# Side-chain choices in a minibinder for a YdhG-like protein

The target is a bacterial YdhG-like domain-containing protein.

Target sequence: MANLEQVYQALRPLLAQHAAVLVVTHDEPEQLYLDTAFLQQNKKPLFFGAVQLKKNYVSYHLMPIYLAPELLDGISAALRARMQGKSCFNFKTVEPELFAELASLTAAGLAYYQQQGYLG

Its site has an aromatic and aliphatic middle, including Y33, F47, M63, Y66 and L67, bordered by polar loops carrying Q40, N42, K44, K54 and K86. The binder, a 72-residue miniprotein, meets it with its second and third helices.

Starting binder: SPFTEEELAVIREAVRQAKERLGTDTEEQAHRGAKFFLIDYLDEHLKANSKTRLEAYSKAEAALDKKYDSLQ

The predicted pose of the binder on its target:
């Protein structure tokens, strides 16, 4: 079984590369958690995405795909099989091809937020 | 309370599921994890009182934050 720390370190850049236009709410050894500057009706910044090292897997959360499920229309069957719920992907191994797809999906999610005015 | 009994029940269940799925014991860890289950659970239970998915999520997030704050 692959080292989950290696999986986390392979996924973290997919979010971190966008941090300059987002709000880093948590940056800890086990997670990167990104909000935007857009304030929701509840007065909290809108969540964008997170990558979290868990006991038995690494989770990758992307809020844009919950808000706009059509962003998922072109993803591979293999990437879709990694989904847990409506906005999360779970991984136990480093999967470079799926991670490249996820990088593209993340960029599309950011573009969707920008188009909606959700970046602040 | 700005939340109905039904909304509070949904929030309690989301926190319980987050603790079970994420294997965490602290309320802070469960609170952070509960946000990741809000989408699946709250979309179907709060949508009747919300015009958009963002509004439904915002209401659920506020409920979870108030629960967390009351424990501090």

All effects on binding are estimated from modeled structures, and none has been tested experimentally. Each step is compared with the parent, the best design up to that point.

1. Binder K35, in helix 2, hydrogen-bonds to target Y33. What does K35E do? Predicted affinity decreases, and the parent stays. The glutamate only grazes Y33, and binder I39 loses its packing against target M63. The shorter, oppositely charged side chain seems a poor stand-in for lysine.

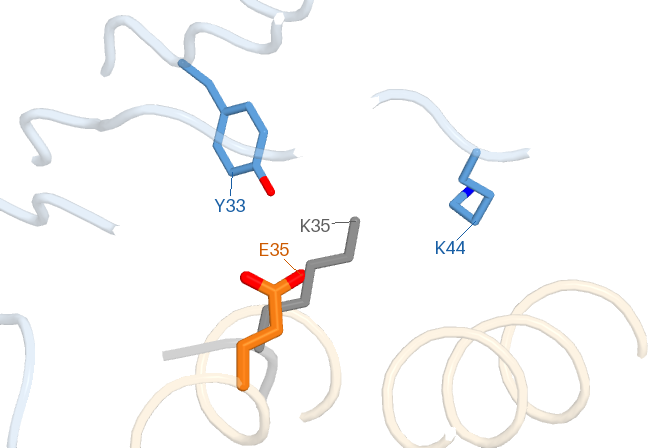
K35E beside target Y33 and K44, with the old side chain gray, the new one orange and target residues blue. These views use one predicted model apiece and draw its polar contacts as dashes; the text goes by what most predictions agree on, which may be fewer bonds.

2. In helix 3, binder R53 hydrogen-bonds to the backbone of target Y66 and rests against Y66, L67 and P69. How does R53M fare? It lowers predicted affinity and is dropped. The variant cannot be placed reliably on the target, perhaps because methionine has length but no side-chain hydrogen-bond donor.

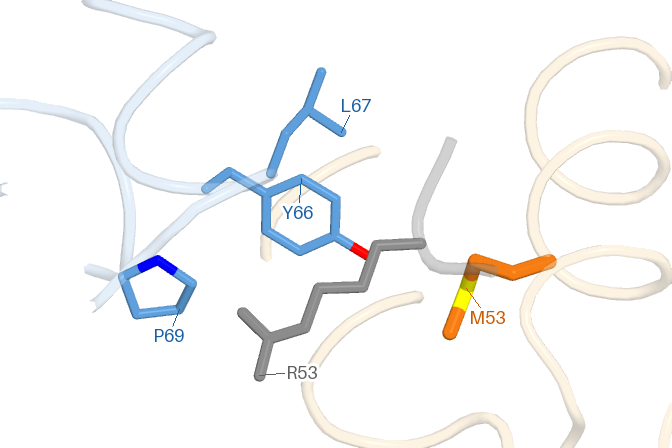
R53M laid onto the parent's pose, with target Y66, L67 and P69.

3. What follows from R21A, in helix 1, where the binder's arginine only brushes target Q84? Predicted affinity is about the same, so R21 remains. The alanine's backbone hydrogen-bonds to that of target K55, and the arginine side chain appears to contribute little.

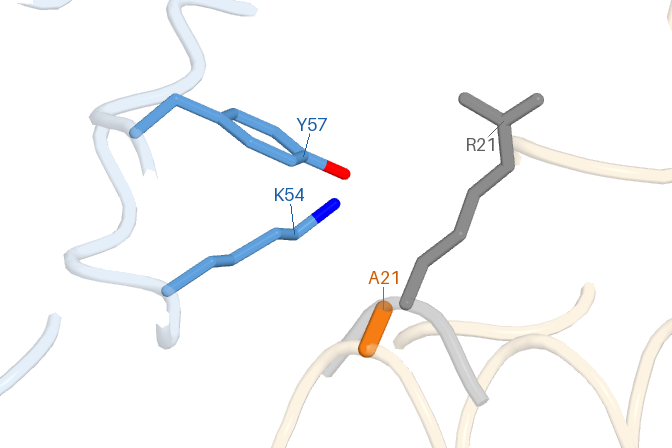
R21A with target K54 and Y57, the parent laid onto the new pose.

4. Binder E61, in helix 3, hydrogen-bonds to target Q40 and N42 and lies against K44. What happens with E61L? There is a decrease in predicted affinity, and glutamate stays. No dependable binding geometry emerges, plausibly because leucine cannot accept hydrogen bonds from the loop's amides.

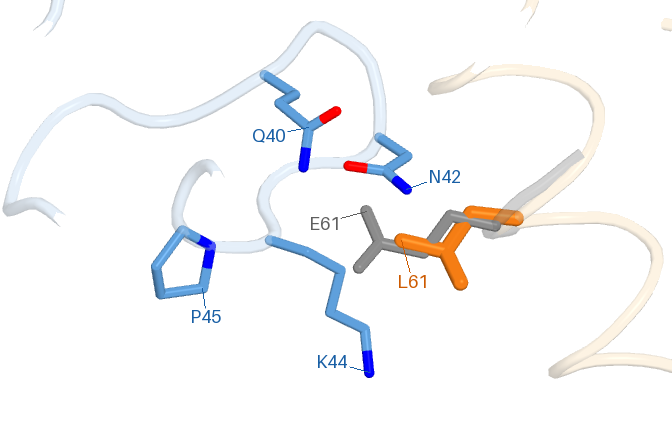
E61L near target Q40, N42, K44 and P45.

5. How does R53V compare, replacing the binder arginine that bonds to target Y66 and touches L67 and P69? Predicted affinity decreases sharply, and the parent stands. The binder's placement is uncertain. Valine lacks both arginine's donor groups and its reach, which may be why it costs more than methionine.

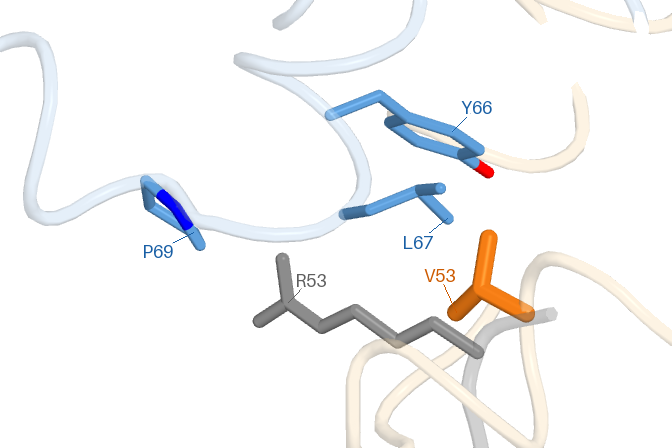
R53V with target Y66, L67 and P69.

6. E61Y puts an aromatic ring where the binder's glutamate meets target Q40, N42 and K44. What results? A large decrease in predicted affinity rules it out. The model settles on no trustworthy arrangement. Tyrosine can hydrogen-bond, but this loop probably prefers a smaller, negatively charged partner.

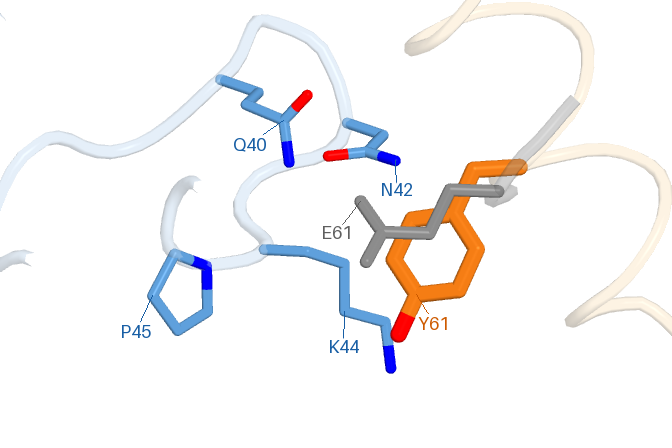
E61Y with target Q40, N42, K44 and P45.

7. Binder S58, in helix 3, touches and hydrogen-bonds to target Q40, while its backbone bonds to N42. What does S58L bring? Predicted affinity increases greatly, and this variant becomes the parent. The leucine itself only skims target L46. Elsewhere, binder R32 gains a hydrogen bond to target Q31 and packing against Y33, and binder I39 reaches target F47. Binder D40 loses its hold on target G85 and K86, and binder D43 its salt bridge to K86. The gain may come from this reseating of helix 2, since leucine's own contacts do not explain it.

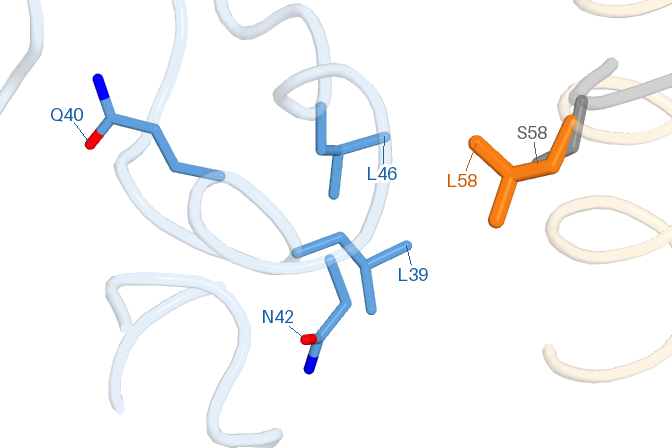
S58L among target L39, Q40, N42 and L46.

8. Binder L46, in a loop, lightly touches target Y66, which binder R53 both presses against and hydrogen-bonds to. What if L46V and R53F come together? The pair decreases predicted affinity steeply and is discarded. No reliable complex is modeled. Losing arginine's side-chain hydrogen bond would fit the earlier R53 variants, though the two substitutions cannot be separated here.

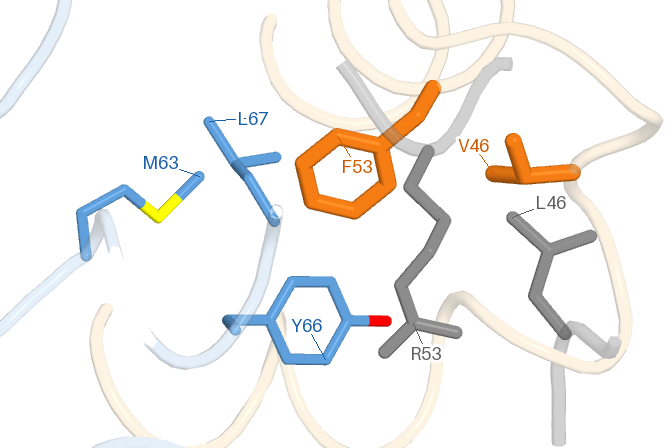
R53F and L46V with target M63, Y66 and L67.

9. Binder Q29, in helix 2, has no consistent target contact, whereas L54, in helix 3, nestles against target L46, L67 and Y118. How do Q29A and L54M fare? Predicted affinity falls a long way, so neither is kept. Alanine remains without a steady partner and methionine keeps leucine's neighbors, but the binder shifts. Its K35 and D40 regain their starting contacts, while R32, I39 and L42 lose interactions with target Q31, F47 and Y66, respectively. The shift may be the cost, and either substitution could cause it.

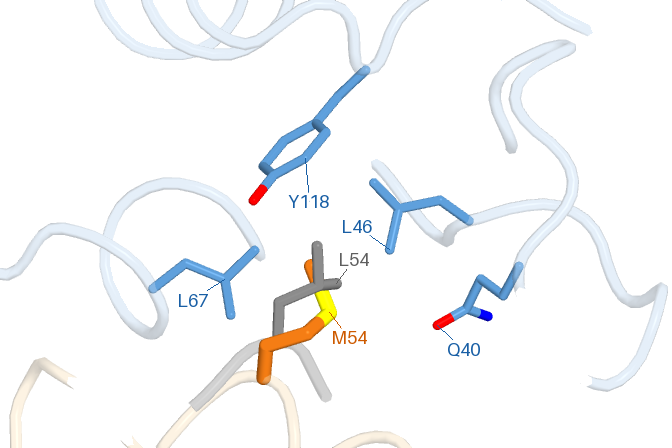
L54M with target Q40, L46, L67 and Y118.

10. Binder F36, in helix 2, sits against target Y33, F47, A50, Q52 and H61. Binder S50, in helix 3, hydrogen-bonds to target Y112 and the L67 backbone. What do F36L and S50P do together? They produce a large decrease in predicted affinity, leaving the parent in place. The docking becomes uncertain. Leucine offers less surface and proline has no hydroxyl, so either could contribute.

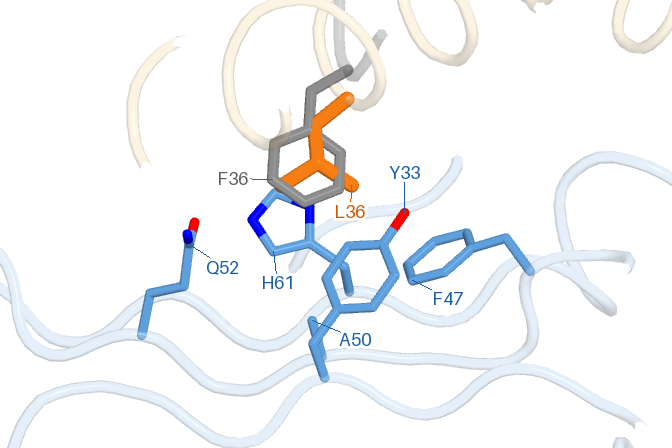
F36L with target Y33, F47, A50, Q52 and H61.

11. In the parent, binder D40 makes only glancing contact with target Q84, G85 and S87. What is the effect of D40P? Predicted affinity decreases strongly, and aspartate is retained. The variant has no well-defined bound position. With so little contact to lose, the likelier cause is proline distorting helix 2.

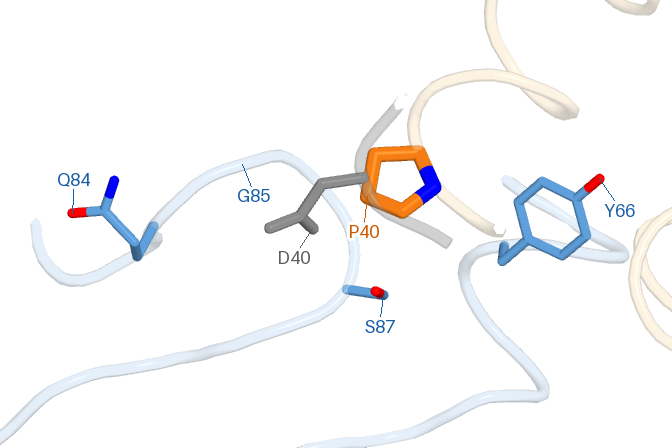
D40P laid onto the parent's pose, with target Y66, Q84, G85 and S87.

12. What about S50L alone, at the binder serine that bonds to target L67 and Y112? The loss in predicted affinity is large, and the substitution is set aside. Its modeled placement is unreliable. A small hydroxyl side chain seems to suit this spot, and neither leucine nor proline supplies one.

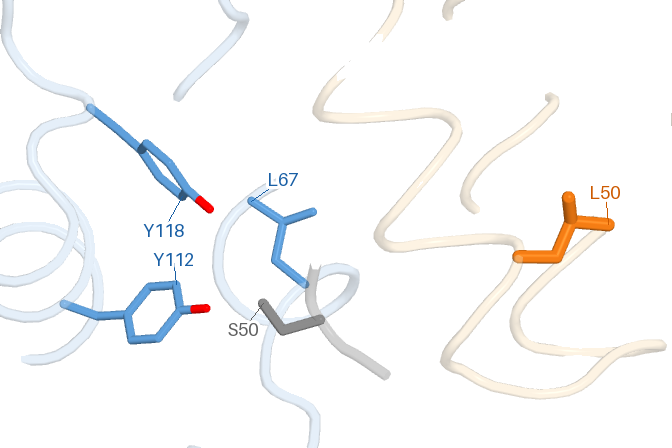
S50L laid onto the parent's pose, with target L67, Y112 and Y118.

13. Binder R32, in helix 2, hydrogen-bonds to target H26 and Q31 and lies against both, as well as Y33. Binder L58 just reaches target L46. Where do R32F and L58S lead? Predicted affinity decreases greatly, so the parent holds. Phenylalanine contacts target Y33 and Q52 without arginine's hydrogen bonds. Serine again bonds with target Q40 and N42, and binder E61 regains N42 and K44. Those recoveries point to R32F as the liability, although it is not tested alone.

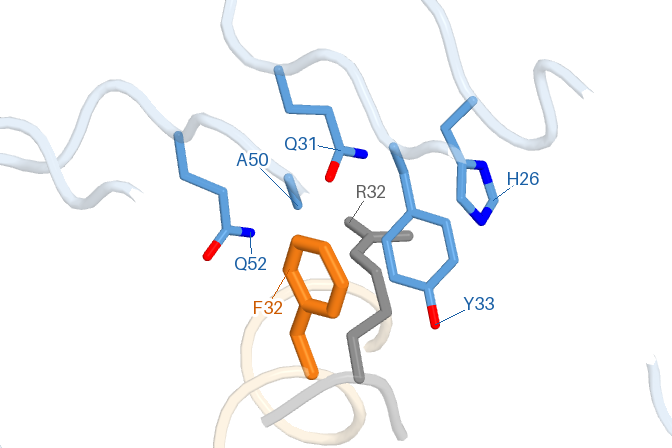
R32F with target H26, Q31, Y33, A50 and Q52.

14. Binder D43, in helix 2, leans on target Y66 and K86. What comes of D43G? Predicted affinity increases, making this the new parent. Glycine hardly contacts either residue, but neighboring binder E44 now lies against K86 and forms a salt bridge with it. Removing the aspartate may free that lysine for a better-placed acid.

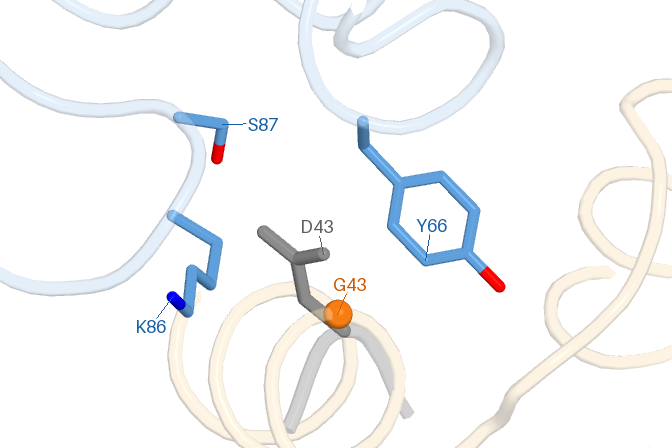
D43G with target Y66, K86 and S87.

15. Binder G33, in helix 2, has no lasting target contact, and binder L58 now rests on target Q40. What happens with G33D and L58S? An increase in predicted affinity carries both forward. Aspartate forms a salt bridge with target K54, while serine still touches Q40 and hydrogen-bonds to N42. Binder E55 gains contact with target Q41, and binder E61 bonds to Q40 and N42. Both the charge pair and the polar network may help, but their shares are unknown.

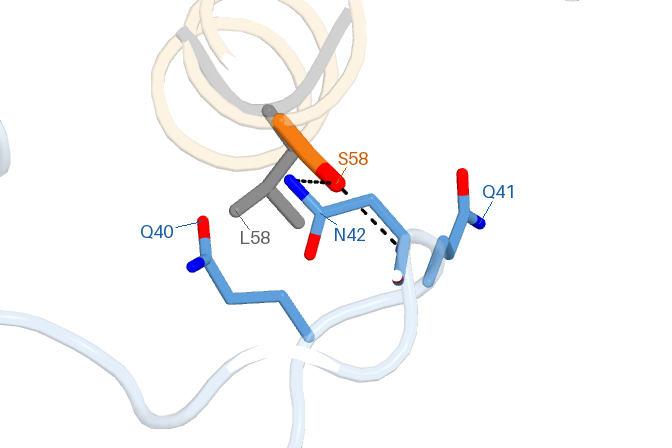
L58S with target Q40, Q41 and N42.

16. Binder F36 still contacts target Y33, F47, A50, Q52 and H61. What does F36L do by itself? Predicted affinity is essentially unchanged, and the parent keeps phenylalanine. Leucine holds on to Y33, F47 and H61, though binder D40 and E44 lose some contact with target K86, and binder Y57 with target Y66. A smaller hydrophobic side chain apparently suffices. This suggests S50P as the main problem in step 10, although the parents differ.

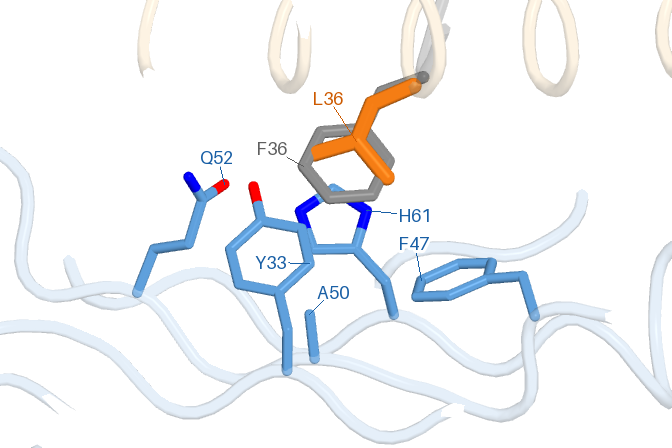
F36L beside target Y33, F47, A50, Q52 and H61.

The best design overall comes from step 15. It differs from the start by G33D and D43G, with position 58 back to serine. Its predicted affinity is far higher, and its interface is modeled with confidence.

Final binder: SPFTEEELAVIREAVRQAKERLGTDTEEQAHRDAKFFLIDYLGEHLKANSKTRLEAYSKAEAALDKKYDSLQ

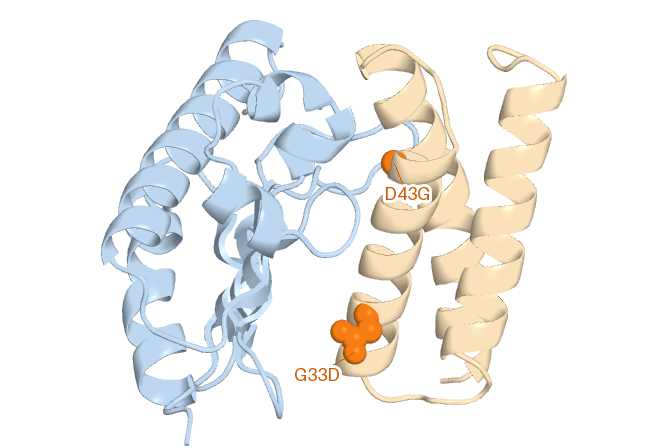
The final complex, with the target pale blue, the binder pale orange and side chains that differ from the start as orange spheres.

The predictions favor a binder with a hydrophobic center. Phenylalanine or leucine at position 36 covers target Y33, F47 and H61. Binder I39 and Y57 meet target M63 and Y66, and binder L54 sits against target L46, L67 and Y118.

Around that center they favor matched polar side chains on the binder: arginine at 32 for target H26 and Q31, arginine at 53 for the Y66 backbone, serine at 50 for Y112, and glutamate at 61 for Q40 and N42. Acids at binder positions 33, 44 and 65 pair with target K54, K86 and K44, respectively, with glycine preferred over aspartate at 43. Position 58 depends on context, since leucine improves the starting design while serine appears in the best one.

The predictions argue against hydrophobic replacements at binder positions 50, 53 and 61, and probably 32, as well as glutamate at 35 and proline at 40 within helix 2.